User: A tryptophan sits among several tyrosines in a mostly helical site on my target, a DNA mimic protein DMP19 C-terminal domain-containing protein from Betaproteobacteria.

Target: MPCKGGFRGRIEEGKKRREREREHENSAERKYWLALIDRIYKTPEGIGGLSHAEKTYYAVSCLMGEVYNGGFEQYFSNSSGELYGLALDGLFEFGAEKTAGLLAQAKEVLFGDLPVPTDQSGRQKLMPTLGNDSHPAWGKLDVLDKAFYADTDQLTEKCAVYAAHHKLYKDS

Starting minibinder: SEEEEEEVISEMKKKRKKLYKRIYEEIKKENPGLSEKEIQKKVDEELLKDIPLFGRRFQDKLKRLRQ

A model of the two together, with the target as the first chain:
Amino acid sequence: MPCKGGFRGRIEEGKKRREREREHENSAERKYWLALIDRIYKTPEGIGGLSHAEKTYYAVSCLMGEVYNGGFEQYFSNSSGELYGLALDGLFEFGAEKTAGLLAQAKEVLFGDLPVPTDQSGRQKLMPTLGNDSHPAWGKLDVLDKAFYADTDQLTEKCAVYAAHHKLYKDS
Amino acid sequence: SEEEEEEVISEMKKKRKKLYKRIYEEIKKENPGLSEKEIQKKVDEELLKDIPLFGRRFQDKLKRLRQ
Repeated sequence: MPCKGGFRGRIEEGKKRREREREHENSAERKYWLALIDRIYKTPEGIGGLSHAEKTYYAVSCLMGEVYNGGFEQYFSNSSGELYGLALDGLFEFGAEKTAGLLAQAKEVLFGDLPVPTDQSGRQKLMPTLGNDSHPAWGKLDVLDKAFYADTDQLTEKCAVYAAHHKLYKDS
Repeated sequence: SEEEEEEVISEMKKKRKKLYKRIYEEIKKENPGLSEKEIQKKVDEELLKDIPLFGRRFQDKLKRLRQ
């Protein structure tokens, strides 16, 4: 009989993936995330209306999402790069010190000794990789991205522990 | 293999770049009177809603390749 990885195996894996995604979409964590987005984008206070624990969870979650989707280059070029300071402090607060080191190194690759600009266009203007696929900094970022993906700090797990400790959402 | 992982990483980054560009163009087209800052804010909000799901999909794909 065909084993996993054949046509039948791919259908069953796709089915399980859709089941996990449906369960996630109904989860307290998902509802909390959407509520954070609404608070940040639809209230006058924006991110300032979040508690320290909420800001920290948000900043580290944005870091994880951006790097897992497009690497450190995407993180710093998108709006989430504004949160660099909160993300770095949050990683230390989580006990994810190796990951904090990767983030700091990526900042050095892209901005050197300069502070990370708080505005998105300012970051994009200074980033040597944006619009230049041949820039040598890409090789340095690729190494850091791969190290982030190896996840030696178990960052996803630490983020969940942080949420539970601060009771950010039901079942946390 | 490492070669397979590098290809998955490269393809994911390409897909996300195309997705960003598509969402930006759609929002700009549907909101012709908005400033660039307002368009970018709408783009940010839309992308951030799903960013944890995209990350989980990528992590799952890498874990399968590493088995």

How should I read mutations to this binder?

Model: Every structure and outcome here is computed, with nothing measured experimentally. Each step is compared with the parent sequence, the best design up to that point.

User: Classify M12F+L62F as affinity-enhancing, affinity-reducing, or neutral.

Model: Predicted neutral, so the parent sequence stays. In the binder's first helix, Phe12 only grazes target Asn69, as methionine does. In its second helix, Phe62 rests on target Tyr149 just like leucine, so neither ring finds a new partner.

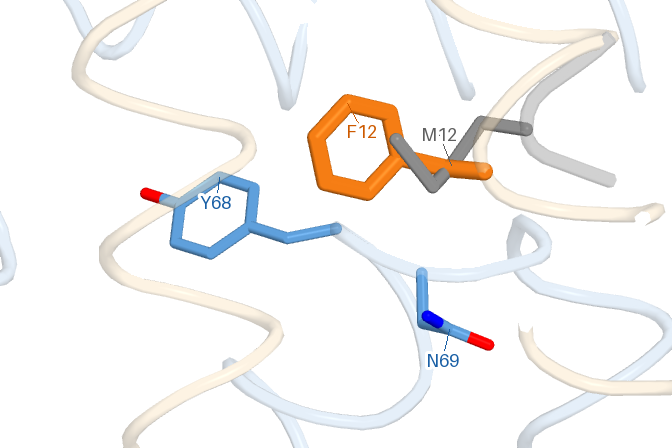
M12F beside target Tyr68 and Asn69, with the old side chain gray, the new one orange and target residues blue. Here and below, any dashes link polar atoms that lie close in one sampled model; only those that persist from model to model count as bonds in the text.

User: Would E45K+D50E disrupt binding?

Model: Yes, predicted binding weakens, and both are dropped. Reversing the charge at second-helix position 45 trades a salt bridge with target Lys42 for one with Asp38, leaving two lysines close together. Binder Glu50 preserves the bridge to target Arg30, but several contacts elsewhere disappear.

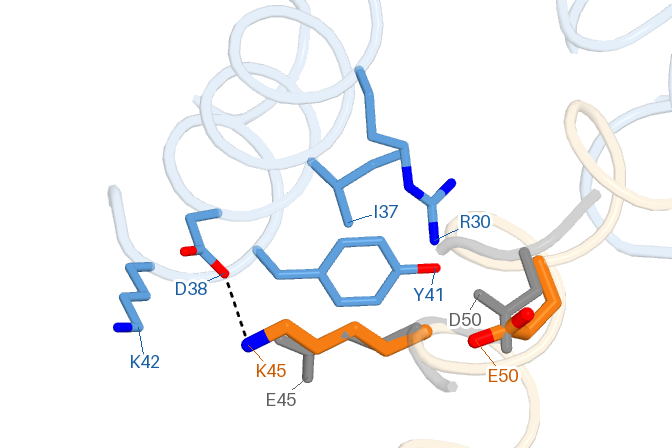
E45K+D50E with target Arg30, Asp38, Tyr41 and Lys42.

User: Give a verdict on K13Y+K41Y+Q59E: tighter, looser, or same binding?

Model: Much looser, as modelled, so none is kept. First-helix Tyr13 gives up lysine's salt bridges to target Asp142 and Asp145, while second-helix Glu59 brings negative charge near target Asp151. Both plausibly suit this acidic region poorly. Binder position 41 touches the target's Tyr41 either way.

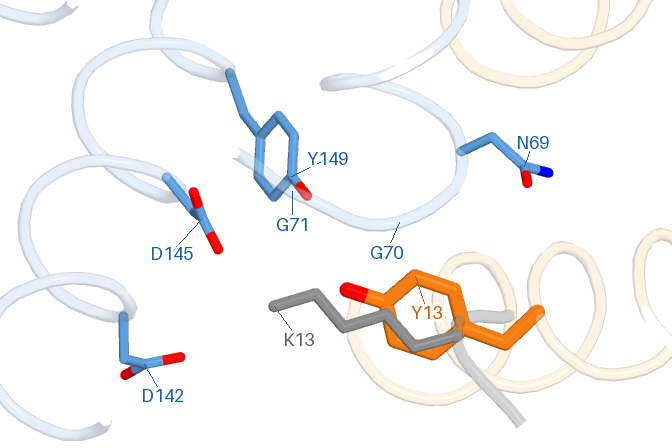
K13Y near target Gly70, Asp142, Asp145 and Tyr149.

User: How would you classify R16Y+G55A?

Model: Affinity-enhancing in the prediction, and it becomes the parent sequence. Binder Tyr16 loses arginine's hydrogen bond to target Asn69 but lies against both Asn69 and Gln74. Binder Ala55 sets a methyl group on target Tyr68, which glycine hardly reaches, and alanine generally favors helices. Either mutation could be responsible.

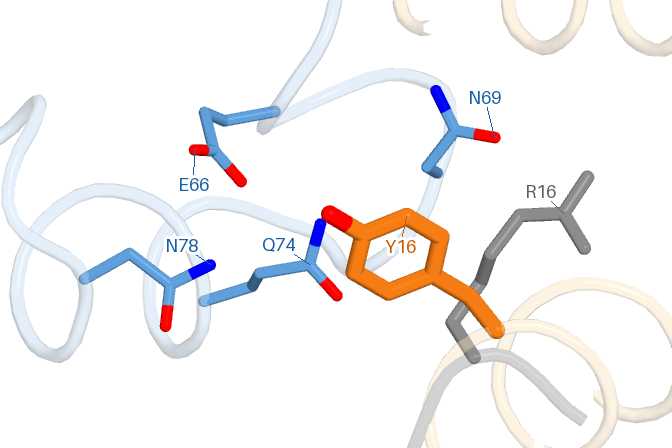
R16Y among target Glu66, Asn69, Gln74 and Asn78.

User: Would M12T+Q40N+F54T disrupt binding?

Model: No, predicted binding improves, and all three carry forward. Methionine and phenylalanine only brush target Asn69, whereas binder Thr12 nestles against it and Thr54 hydrogen-bonds to it, one from each helix. Small polar side chains may fit this amide better. Binder position 40 stays marginal.

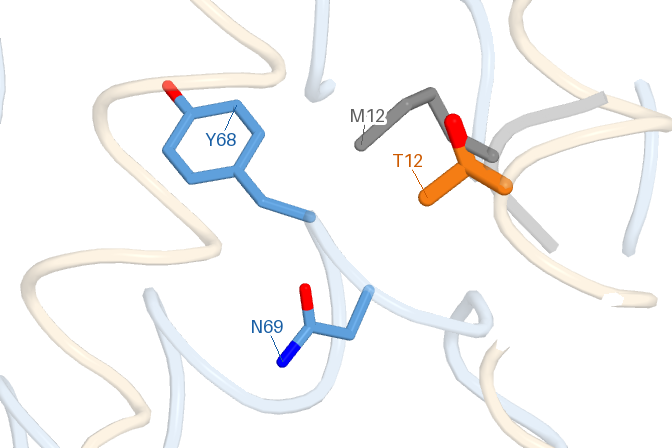
M12T beside target Tyr68 and Asn69.

User: Is I9V+R66Q tighter, looser, or the same?

Model: Looser by prediction, so the parent sequence stands. Binder Val9 still meets target Tyr149, with one carbon fewer than isoleucine. Near the binder's end, Gln66 loses arginine's faint contact with target Tyr149 and Ala150. Binder Asp60 also loses its bridge to target Arg20, so the cause is unresolved.

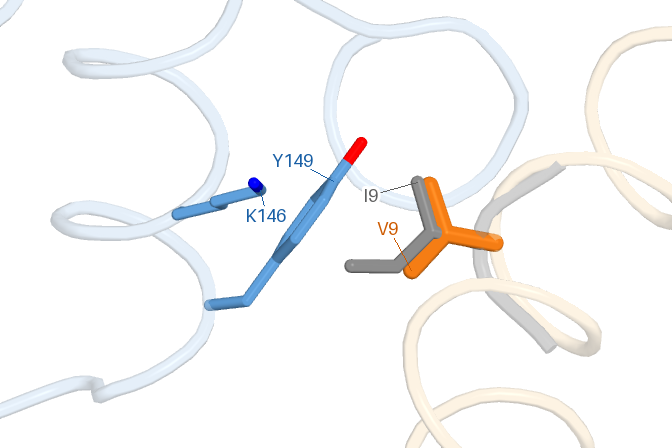
I9V with target Lys146 and Tyr149.

User: Classify the L48W+T54H+L62Q variant.

Model: Predicted to be strongly affinity-reducing, and discarded. The variant has no reliable placement on the target, so its contacts are unknown. In the parent sequence, Leu48 lies against target Ile37 and Tyr41, Thr54 bonds to target Asn69, and Leu62 covers target Tyr149. Tryptophan might crowd its surroundings, but that is conjecture.

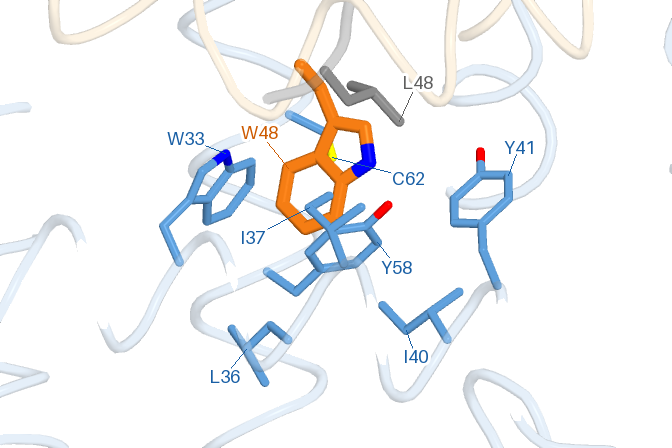
L48W laid onto the earlier design's pose, amid target Trp33, Ile37, Tyr41, Tyr58 and Cys62.

User: Does E6W+Q59W disrupt binding?

Model: Yes, computed binding is weaker, and neither stays. Binder Trp6 touches target Asp142 and Lys146 but cannot reproduce glutamate's salt bridge to the lysine. Binder Trp59 spreads over target Tyr68, Tyr149 and Asp151, forfeiting hydrogen bonds to Tyr68 and Thr156. Added surface apparently fails to replace these polar pairings.

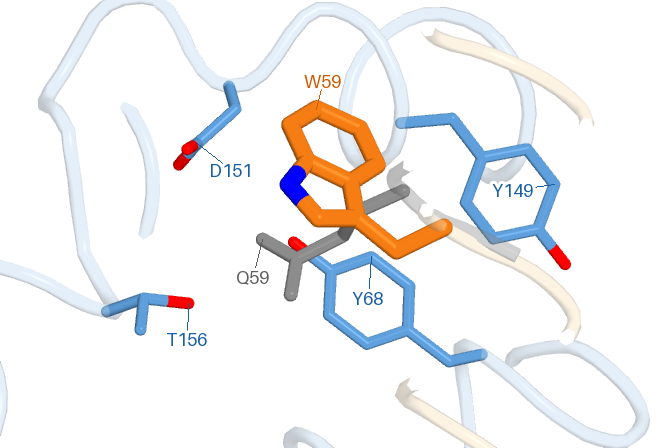
Q59W among target Tyr68, Tyr149, Asp151 and Thr156.

User: What is the verdict on Y20F+Q59N?

Model: Looser in the prediction, so both are dropped. Binder Asn59 retains an amide but, one carbon shorter, loses both hydrogen bonds to target Tyr68 and Thr156, suggesting that reach matters. First-helix Phe20 also loses tyrosine's light contact with target Asn78 and Gln120.

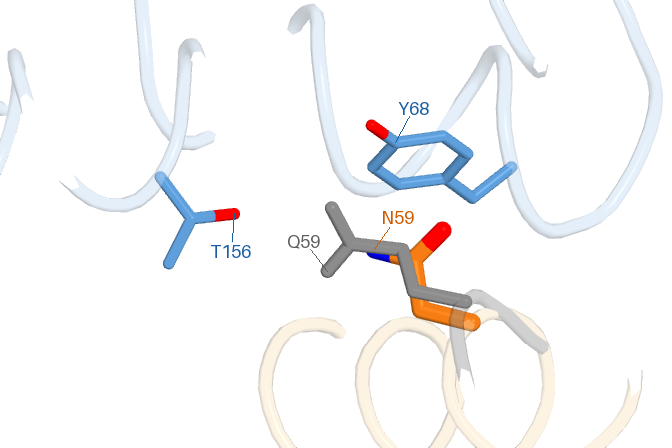
Q59N with target Tyr68 and Thr156.

User: Is D44Q+P52Y enhancing, reducing, or neutral?

Model: Neutral for predicted affinity, leaving the parent sequence unchanged. Binder Gln44 exchanges a hydrogen bond to target Ser79 for bonds to Glu66 and Ser80. Binder Tyr52 keeps proline's contact with target Trp33 and adds bonds to Tyr57 and Ser61. Losses elsewhere may offset these additions.

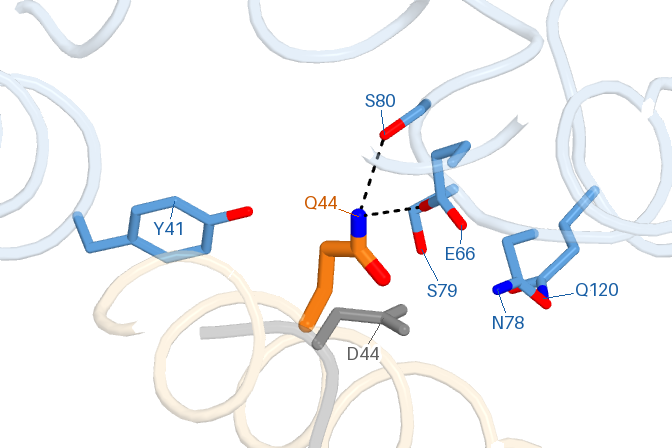
D44Q near target Glu66, Ser79 and Ser80.

User: Would E45V+R57K disrupt binding?

Model: Yes, binding is expected to weaken, and neither is retained. Binder Val45 still touches target Tyr41 but cannot bridge to Lys42. Binder Lys57 leans on target Glu21 without arginine's salt bridge. The missing charge pairs may explain this, although packing on target Ile37 also recedes.

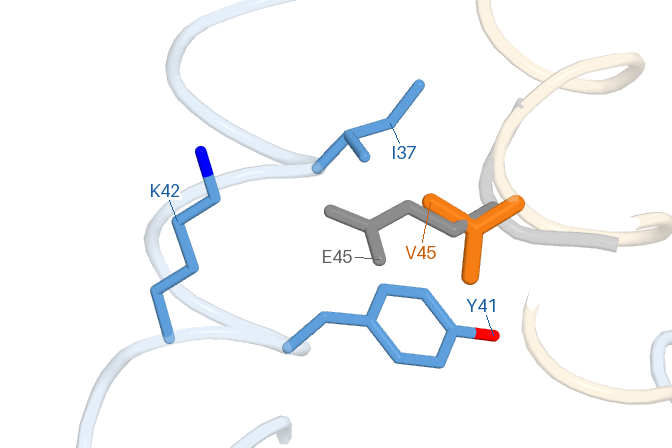
E45V beside target Ile37, Tyr41 and Lys42.

User: Tighter, looser, or the same for L48K+D50E?

Model: Tighter, as predicted by the model, and this becomes the parent sequence. Binder Lys48 keeps leucine's contact with target Ile37, reaches Tyr58 and Cys62, and hydrogen-bonds to Tyr41 and Ser79. Its long carbon chain and terminal amine seem suited to a nonpolar patch edged with hydroxyls. Binder Glu50 loses the bridge to target Arg30 but also escapes nearby Glu25, so lysine cannot take sole credit.

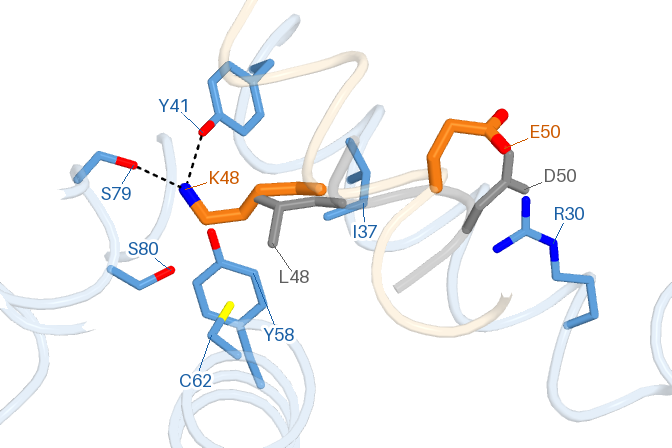
L48K+D50E with target Arg30, Ile37, Tyr41, Tyr58, Cys62 and Ser79.

User: Classify Y16K+E45L+Q59S.

Model: Strongly affinity-reducing in the model, and rejected. Binder Lys16 loses tyrosine's packing on target Asn69 and its hydrogen bond to Asn78. Binder Leu45 trades the bridge to target Lys42 for packing, and little Ser59 scarcely reaches target Thr156. The bonds from binder Ile51 and Thr54 to target Asn69 vanish too.

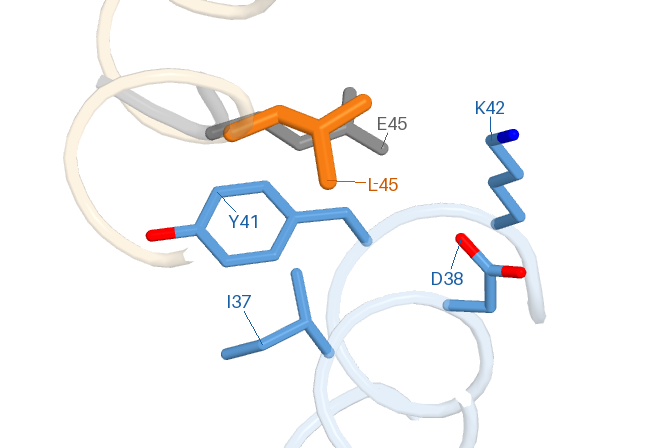
E45L among target Ile37, Asp38, Tyr41 and Lys42.

User: Would E50L+Q59L disrupt binding?

Model: Yes, predicted binding falls sharply, so neither is kept. Binder Leu59 still lies on target Tyr68 but cannot make glutamine's hydrogen bonds to it or Thr156. That is the likelier cause, since binder position 50 only skims target Arg30 before and after.

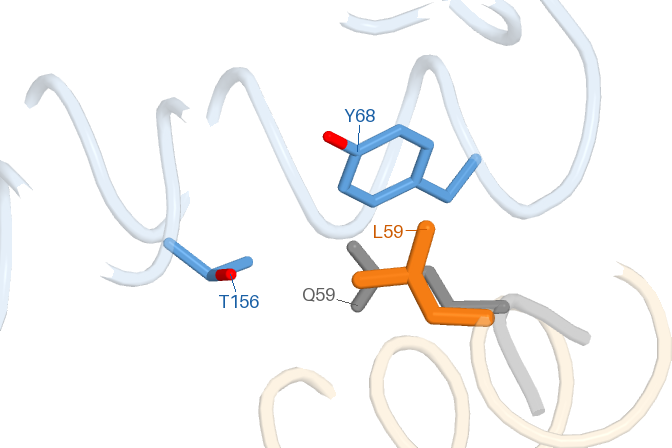
Q59L with target Tyr68 and Thr156.

User: Your verdict on I51V+R66Y?

Model: About the same predicted binding, and the parent sequence holds. Binder Val51 gives up contact with target Glu66 but keeps Gly65 and the backbone hydrogen bond to Asn69, which may suffice. Binder Tyr66 loses arginine's bond to the backbone of target Tyr149 at little apparent cost.

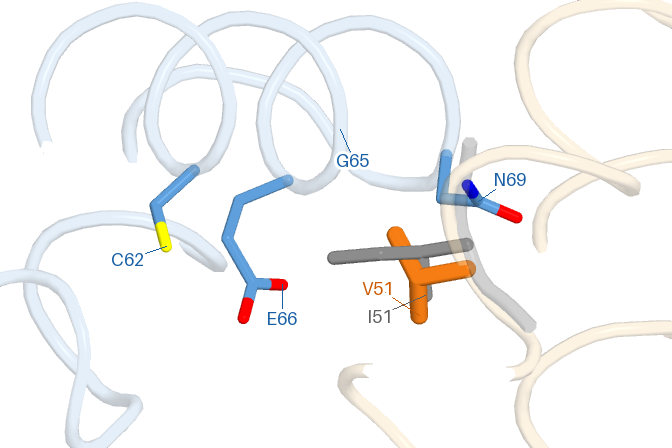
I51V near target Gly65, Glu66 and Asn69.

User: Which class does E45A+K48H fall into?

Model: Neutral, as computed, and not adopted. Binder His48 resembles lysine in touching target Ile37 and Tyr58 and bonding to Tyr41, with Ser80 replacing Ser79 as a partner. Binder Ala45 loses the bridge to target Lys42, suggesting that it is dispensable here.

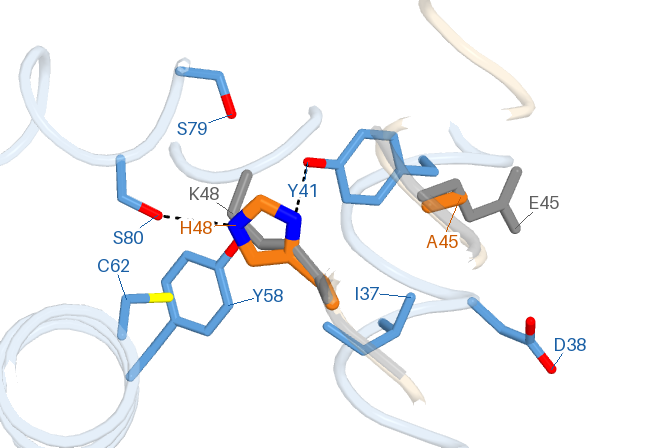
E45A+K48H with target Ile37, Tyr41, Tyr58, Ser79 and Ser80.

User: Would L53I+R64Q+R66H disrupt binding?

Model: No, modelled binding looks undisturbed, and the parent sequence remains. Binder Ile53 rests on target Arg30 as leucine does. Binder Gln64 gains only glancing contact with target Glu13 and Arg17, while His66 lets go of target Tyr149, so this end of the helix seems tolerant.

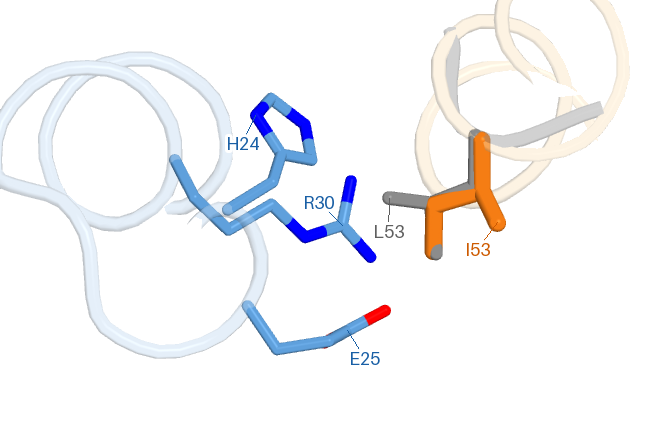
L53I beside target His24, Glu25 and Arg30.

User: Which design comes out best?

Model: The one carrying M12T+R16Y+Q40N+L48K+D50E+F54T+G55A, predicted to be far better than the start, with a confidently modelled interface.

Final binder: SEEEEEEVISETKKKYKKLYKRIYEEIKKENPGLSEKEINKKVDEELKKEIPLTARRFQDKLKRLRQ

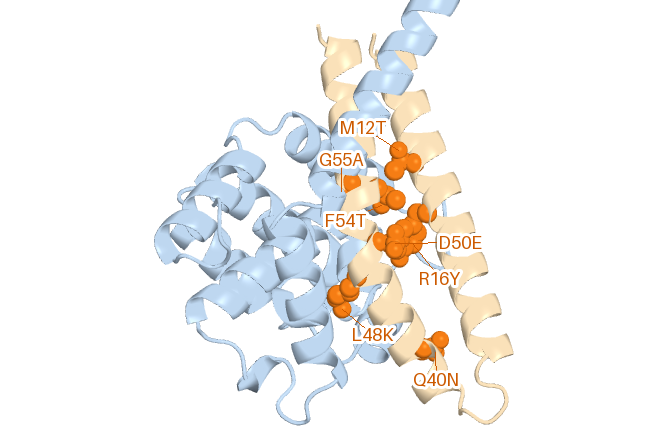
The final complex, target pale blue and binder pale orange, with side chains that differ from the start as orange spheres.

User: What does this target want from a binder?

Model: The predictions favor a close fit around target Tyr68 and Asn69, though grouped mutations make each residue's share an inference. Keep glutamine at binder position 59, bonding to target Tyr68 and Thr156, since every variant replacing it fares worse. Surround target Asn69 with binder Thr12, Tyr16, Thr54 and a branched nonpolar residue at 51, and set Ala55 against target Tyr68.

At binder position 48, they favor a side chain that both packs and hydrogen-bonds, such as lysine or histidine. Nonpolar binder Ile9, Phe58 and Leu62 cover target Tyr149, and binder Pro52 meets target Trp33. Binder Glu6 and Arg57 supply opposite charges for target Lys146 and Glu21, and Lys13 is worth keeping near the target's acidic patch.

The predictions argue against trading well-placed polar groups for nonpolar bulk and, more tentatively, against tryptophan at binder position 48.